The target is a transcriptional coactivator p15 (PC4) C-terminal domain-containing protein: MGKEVTFEIVKELGVLSEGKNGWTKQVNIVKWNNGKPKLDIRDWNEDRSKMGKGITLNYDDVQLLFDILEDCKDDLDI

The starting binder is an antibody Fv: VH: QVQLVQSGSELKKPGASVKVSCKASEYNITDSPMNWVKQAPGQGFEWMGWIYPLLEETTYAQGFTGRFVFSLDTSVSTAYLQISSLKAEDTATYYCANQKRTWLLYWGQGTTVTVSS VL: DVVMTQTPPSLPVNPGEPASISCRSSQSLGPRIQRYRVHWYLQKPGQSPQLLIYKASNRASGVPDRFSGSGSGTDFTLKISWVEAEDVGVYFCSQSHRSRTTFGGGTKLEIK

Predicted starting complex, target first:
Amino acid sequence: MGKEVTFEIVKELGVLSEGKNGWTKQVNIVKWNNGKPKLDIRDWNEDRSKMGKGITLNYDDVQLLFDILEDCKDDLDI
Amino acid sequence: QVQLVQSGSELKKPGASVKVSCKASEYNITDSPMNWVKQAPGQGFEWMGWIYPLLEETTYAQGFTGRFVFSLDTSVSTAYLQISSLKAEDTATYYCANQKRTWLLYWGQGTTVTVSS
Amino acid sequence: DVVMTQTPPSLPVNPGEPASISCRSSQSLGPRIQRYRVHWYLQKPGQSPQLLIYKASNRASGVPDRFSGSGSGTDFTLKISWVEAEDVGVYFCSQSHRSRTTFGGGTKLEIK
């Protein structure tokens, strides 16, 4: 049989929004398939038994994203 | 207030090893990268790399990929730099520095390692 | 590696006069956000370094407003509006590209 996808929540960082049926968009540090921890932004159901679409960012991505958002605050009216 | 206190100066012979400690106060050393910086006598700074336990990342600068090892002991909030097979060119003051985003915000007082025959 | 070229290597200045130190990176680190990766440090005689300016233009806590930083692209400048005796030491710029830091060669500021 094929290998199951595994994950470990290393650290919970926050919740961005609430969706339908107890789903939330969460920011966590996650290890995928026993890999190194990375920042992950993803929809999860209430007990994290199901995962939705998301994106994983390495450390360089996180640093650059922070700088981009800071630089474009006026574009976003924040 | 974050303080980084390093171990005392060391006099070593070529071929020996040294382990420099950097103890952090009022700060969890797993929460941001700990950097190491070399300053040879009368010279500028060479960045040696960093260790970031939360992300299980260790990065060594190009000239520091062999005889140099970064480590941590979180139970005593202490970072370590180990240099093996010491050479004369390893004579320098070594600094630990706590990183915030991309800058080095808090610096240890430095540890002078002298390697001489 | 990105090379930071810092000039001048030595800067003798009379008290009360302005001072200017330049750093140039060997490559562009991104057009809009490169300044967020350039920082300045001061090492006073016998001391460890201290952060002076971060993100090209922001003064660190406790740094007098006679210090200012500017720049974009590959060219960055630290200015001291009027030099005081306590400003003597060695000034270093730095940059971080892809989580790897390099330092400028340093500028020794001295009182004439």

The site combines a helical stretch of the target, carrying Tyr59 and the acidic Asp60, Asp67, Glu70 and Asp71, with strands and a loop where Ile29 and Pro37 lie among lysines. Antibody residues are marked heavy or light, and unmarked residues are the target's. Numbering runs sequentially along each chain. All structures and outcomes here are computed, with no measured affinities behind them.

## Round 1

What does heavy Leu55→Val + light Arg35→Val do? The leucine, in CDR-H2, rests against Ile29, Pro37 and Tyr59, while the arginine, in CDR-L1, forms a salt bridge with Asp71.

Predicted binding is far weaker than at the start. The model cannot place this antibody reliably, so there are no contacts to explain the drop.

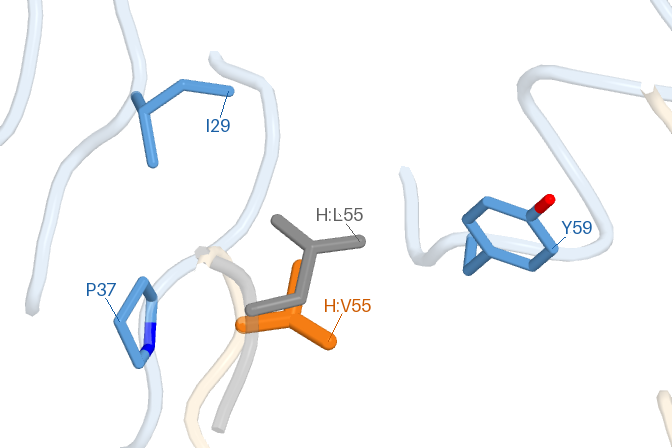
Heavy Leu55→Val, with the old side chain gray, the new one orange, and target Ile29, Pro37 and Tyr59 blue. Here and below, any dashes link polar atoms that lie close in one sampled model; the text counts only contacts that most of the models share.

## Round 2

How does heavy Leu55→Gly + light Arg98→His fare? It replaces the same leucine and a CDR-L3 arginine that grazes Asp60.

It scores below the starting design. The histidine also grazes Asp60, but the glycine only brushes Pro37, and heavy Glu56 loses its salt bridge to Lys31. Lost hydrophobic packing is a likely cause.

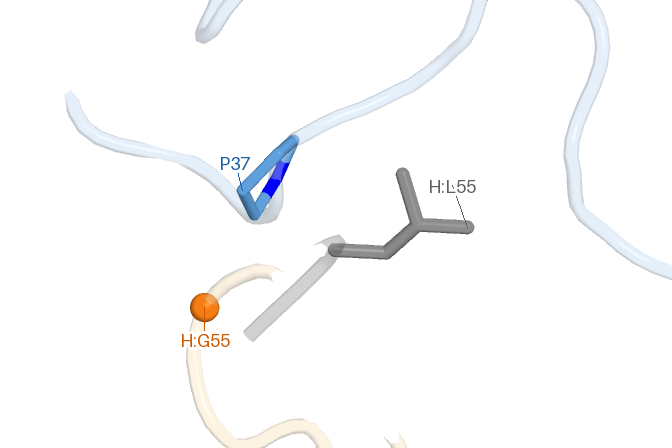
Heavy Leu55→Gly near Pro37, with the old binder overlaid on the new pose.

## Round 3

What about light Ile33→Leu + light Lys55→Ala? The CDR-L1 isoleucine lies against Asp67, and the CDR-L2 lysine pairs with Glu70.

The pair is predicted to boost binding and gives the best design so far. The leucine reaches Ile68 and Asp71 as well as Asp67, while the alanine makes no lasting contact. Broader packing may outweigh the lost salt bridge.

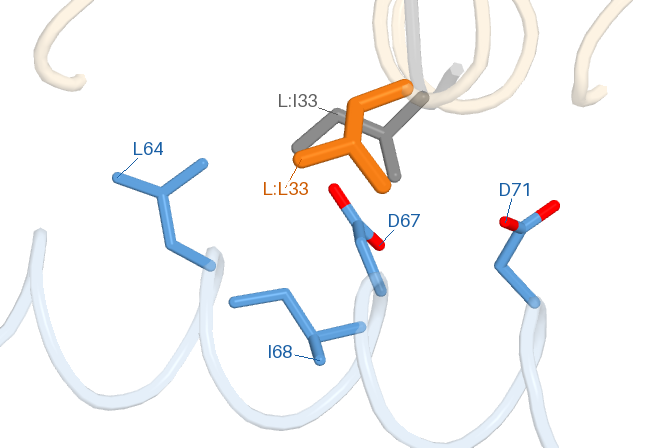
Light Ile33→Leu among Leu64, Asp67, Ile68 and Asp71.

## Round 4

What follows from light Arg35→Met + light Arg98→Asn? The first arginine bridges to Asp71, and the second skims Asp60.

This variant scores below the best design so far. The asparagine still skims Asp60, but the methionine finds no steady partner, and light Ser99 loses its hydrogen bond to Gln63. Removing two positive charges probably suits this acidic surface poorly.

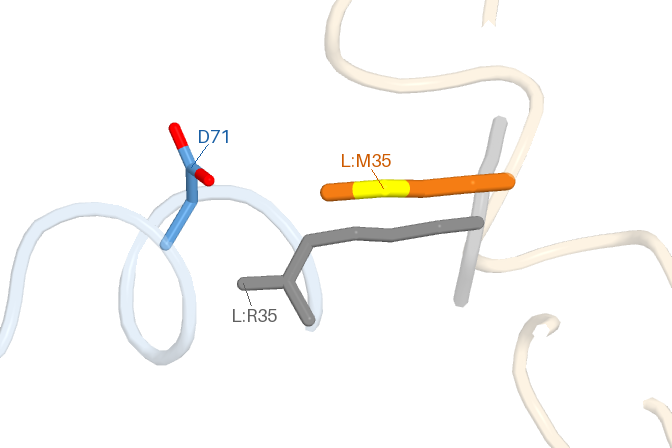
Light Arg35→Met beside Asp71.

## Round 5

How does the model treat heavy Leu55→Met + light Arg37→Leu? The original leucine covers Ile29, Pro37 and Tyr59, and the CDR-L1 arginine pairs with Asp67.

It finds this design much less likely to bind. The methionine meets Ile29 and Lys38 but leaves Pro37 and Tyr59, and the new leucine hardly reaches Asp67. Both the altered packing and the missing salt bridge could contribute.

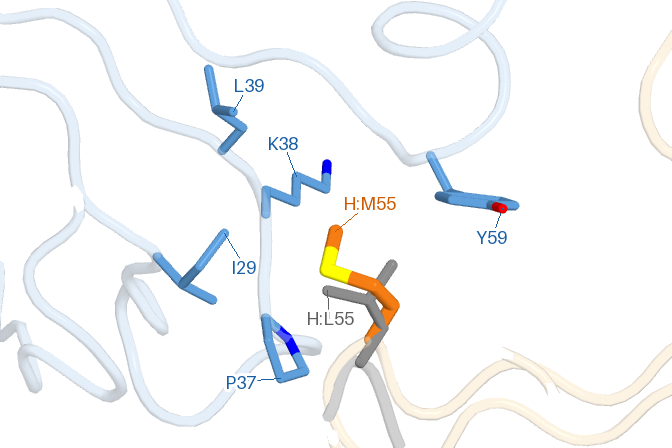
Heavy Leu55→Met with Ile29, Pro37, Lys38 and Tyr59.

## Round 6

What happens with heavy Tyr52→Phe + heavy Leu55→Phe? Both old CDR-H2 residues touch Tyr59, and the leucine also touches Ile29 and Pro37.

Predicted binding is stronger, and both substitutions carry forward. Heavy Phe52 stays against Tyr59 without a hydroxyl, and heavy Phe55 spans Ile29, Lys38 and Tyr59, although heavy Gln99 loses its hydrogen bond to Tyr59. A broad ring at heavy 55 may fill this surface better, but neither substitution is tested alone.

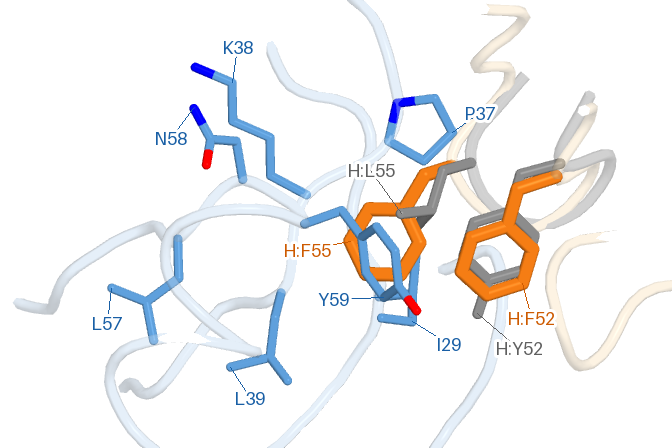
Heavy Tyr52→Phe + heavy Leu55→Phe with Ile29, Pro37, Lys38 and Tyr59.

## Round 7

Where does heavy Trp50→Asp + light Arg32→Tyr lead? The CDR-H2 tryptophan leans on Tyr59, and the CDR-L1 arginine bridges to Asp71.

The pair is expected to hurt. The aspartate has no stable contact, and the tyrosine lies against Asp71 without pairing charges. The likely costs are less cover for Tyr59 and a lost ionic attraction.

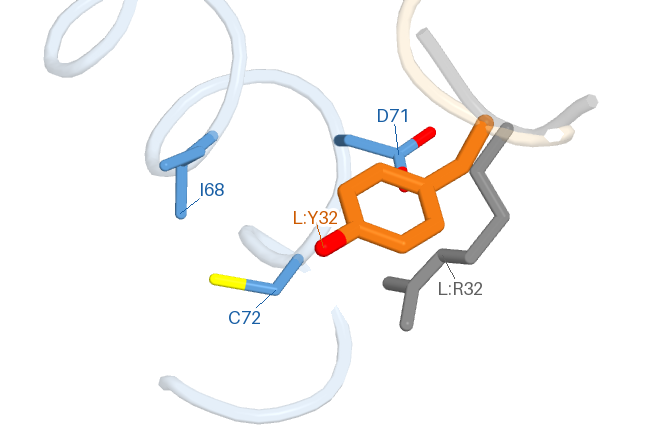
Light Arg32→Tyr near Ile68, Asp71 and Cys72.

## Round 8

What if the positive charge moves along CDR-L1, through light Arg35→Gly + light Tyr36→Arg? The old arginine pairs with Asp71. The tyrosine lies across Asp67, Glu70 and Asp71, hydrogen-bonding to Asp71's backbone and side chain.

The move is predicted to diminish binding. The new arginine bridges to Glu70 and Asp71, but the glycine loses touch, the tyrosine's hydrogen bonds vanish, and light Arg32 no longer pairs with Asp71. Complementary charge alone seems not to replace that network.

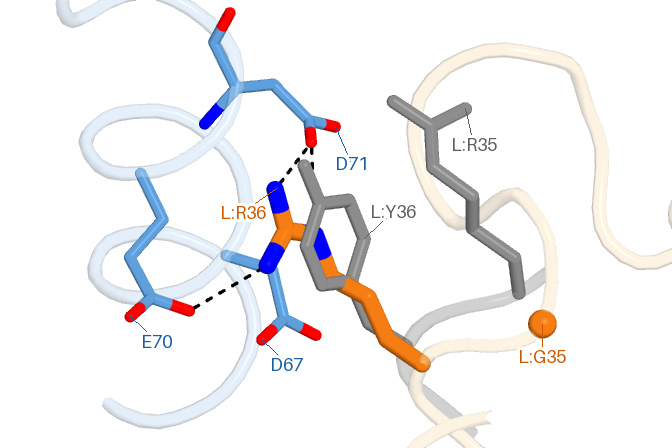
Light Arg35→Gly + light Tyr36→Arg with Asp67, Glu70 and Asp71.

## Round 9

How does heavy Pro33→Ala + heavy Leu54→Arg compare? The CDR-H1 proline contacts Tyr59, and the CDR-H2 leucine sits against Lys11 and Ile29.

It scores below the best design so far. The alanine loses Tyr59, while the arginine keeps Ile29 but brings its positive charge close to Lys11. Repulsion plausibly adds to the lost packing.

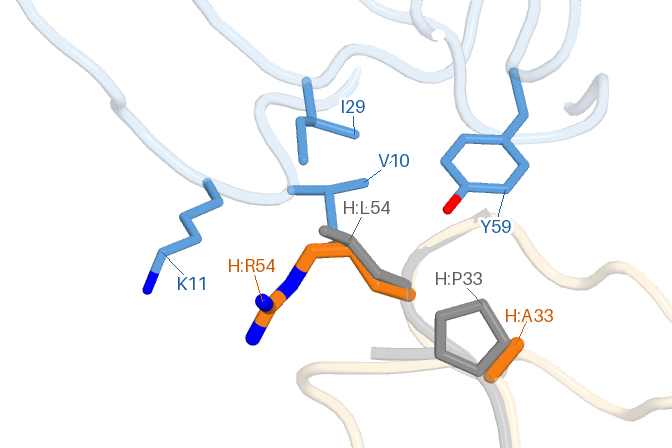
Heavy Pro33→Ala + heavy Leu54→Arg with Val10, Lys11, Ile29 and Tyr59.

## Round 10

What comes of light Arg32→Lys + light Tyr36→Thr? Both old residues hold Asp71, the arginine by a salt bridge and the tyrosine by hydrogen bonds and packing.

By the model, the result is less likely to bind. The lysine only grazes Asp71, the threonine has no steady contact, and light Arg35 loses its salt bridge too. Threonine is probably too short to stand in for the ring.

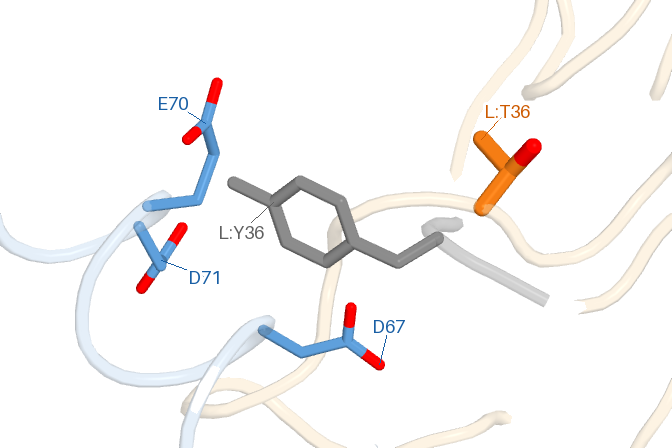
Light Tyr36→Thr beside Asp67, Glu70 and Asp71.

## Round 11

What is the effect of heavy Asp31→Arg + heavy Arg101→Leu? The CDR-H1 aspartate pairs with Lys11. The CDR-H3 arginine bridges to Asp67, touches Phe66 and makes a backbone hydrogen bond with Gln63.

Predicted binding is much weaker. The leucine preserves the Phe66 and Gln63 contacts, but both salt bridges go, and heavy Arg31 faces the like charge of Lys11. Electrostatics is the likeliest explanation.

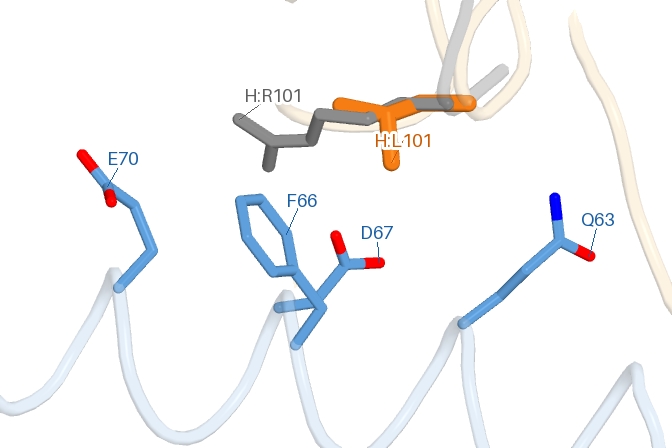
Heavy Arg101→Leu among Gln63, Phe66, Asp67 and Glu70.

## Round 12

And heavy Phe55→Leu + light Tyr36→Asp? The phenylalanine spans Ile29, Lys38 and Tyr59, and the tyrosine covers Asp67, Glu70 and Asp71.

These substitutions are expected to hurt badly. The leucine misses Lys38, and neighboring heavy Leu54 lets go of Lys11 and Ile29. The aspartate merely brushes Glu70 and is probably repelled by the acidic helix.

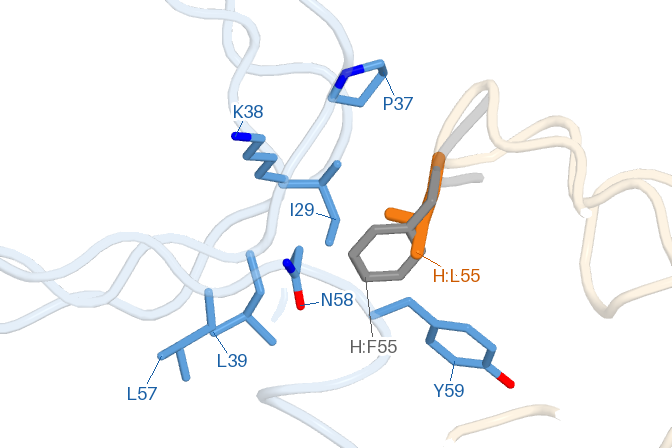
Heavy Phe55→Leu with Ile29, Pro37, Lys38 and Tyr59.

## Round 13

How does heavy Leu54→His + light Arg98→Glu turn out? The leucine contacts Lys11 and Ile29, while the arginine just reaches Asp60.

It scores far below the best design so far. Both new residues keep those contacts, which therefore explain little. A negative charge near Asp60 may be unfavorable, and packing is lost elsewhere, between heavy Pro33 and Tyr59 and between heavy Phe55 and Ile29.

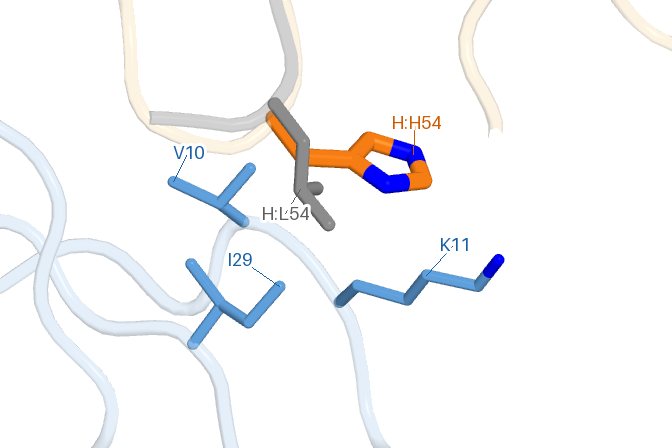
Heavy Leu54→His near Val10, Lys11 and Ile29.

## Round 14

What does light Arg37→Gly + light Ser99→Asn bring? The arginine pairs with Asp67, and the CDR-L3 serine hydrogen-bonds to Asp60 and Gln63.

It is predicted to diminish binding sharply. The glycine has no lasting contact, the asparagine bonds only to Gln63, and light Leu33 slips off Ile68. Losing polar links to two helix aspartates may loosen the wider fit.

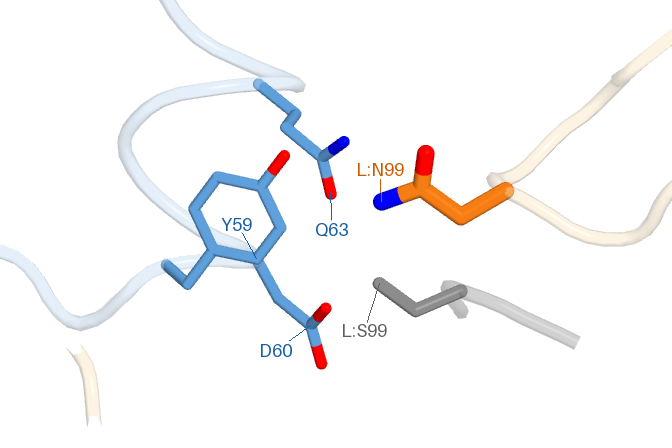
Light Ser99→Asn with Tyr59, Asp60 and Gln63.

## Round 15

Where does light Arg32→Ser + light Arg37→Glu land? These arginines form salt bridges with Asp71 and Asp67, respectively.

Predicted binding is weaker. The serine manages a hydrogen bond to Asp71, but the glutamate finds no stable partner. Stripping positive charge from CDR-L1 and adding an acid likely reduces attraction to the helix.

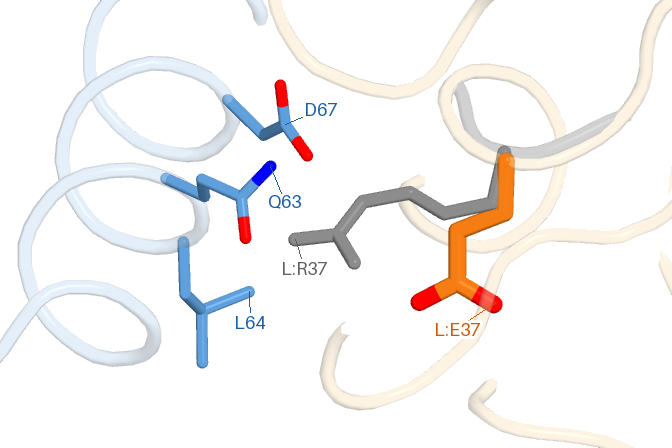
Light Arg37→Glu near Gln63, Leu64 and Asp67.

## Round 16

What results from heavy Pro53→Arg + light Ala55→Lys? Neither old residue, in CDR-H2 and CDR-L2 respectively, touches the target steadily.

The pair is expected to help, and both substitutions are kept. The lysine restores the starting salt bridge to Glu70, while the arginine makes no lasting contact. That bridge is the apparent reason, though an indirect effect of replacing the proline remains possible.

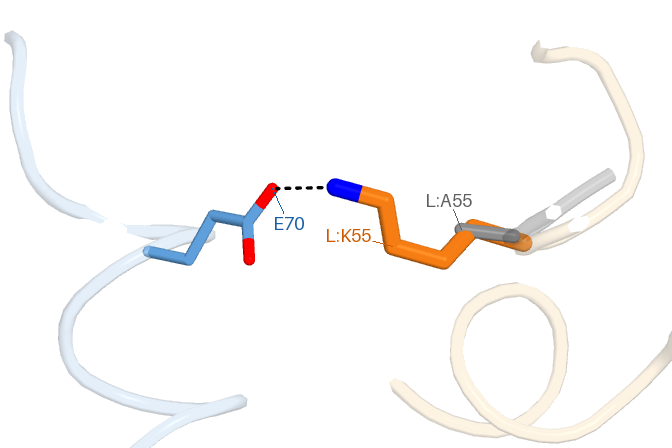
Light Ala55→Lys beside Glu70.

## The resulting design

The best design overall comes from round 16: VH: QVQLVQSGSELKKPGASVKVSCKASEYNITDSPMNWVKQAPGQGFEWMGWIFRLFEETTYAQGFTGRFVFSLDTSVSTAYLQISSLKAEDTATYYCANQKRTWLLYWGQGTTVTVSS VL: DVVMTQTPPSLPVNPGEPASISCRSSQSLGPRLQRYRVHWYLQKPGQSPQLLIYKASNRASGVPDRFSGSGSGTDFTLKISWVEAEDVGVYFCSQSHRSRTTFGGGTKLEIK

It carries heavy Tyr52→Phe + heavy Pro53→Arg + heavy Leu55→Phe + light Ile33→Leu. Its predicted binding is far stronger than the starting design's, and its interface is modelled with confidence.

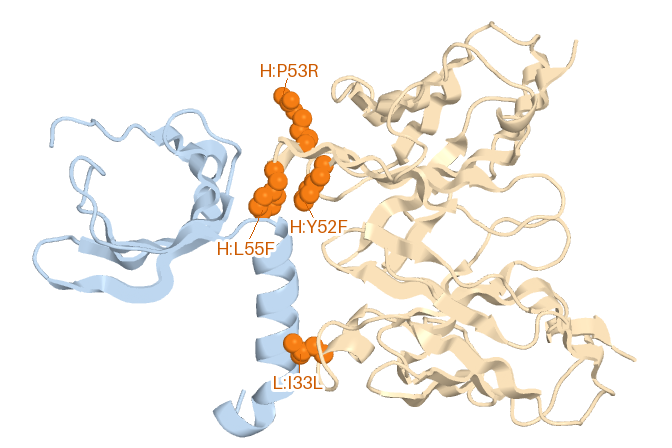
The final complex, with the target pale blue, the binder pale orange and side chains that differ from the start as orange spheres.

## What does this target want from a binder?

Substitutions come in pairs throughout, so preferences at single positions are inferences. Around Tyr59 and Ile29, the predictions favor rings and nonpolar side chains: heavy Pro33, Trp50, Phe52, Leu54 and Phe55. Beside them, the acidic heavy Asp31, Glu56 and Glu57 meet the target's Lys11, Lys31 and Lys36.

Along Asp67, Glu70 and Asp71, they favor long, positive side chains: heavy Arg101 and light Arg32, Arg35, Arg37 and Lys55. Light Leu33 adds nonpolar packing, light Tyr36 supplies a ring that also hydrogen-bonds, and the small, polar light Ser99 links Asp60 and Gln63.

The predictions disfavor shrinking the side chains around Tyr59, replacing light Tyr36, removing the arginines that face the helix, and placing positive charge near Lys11 or negative charge near the helix's acids.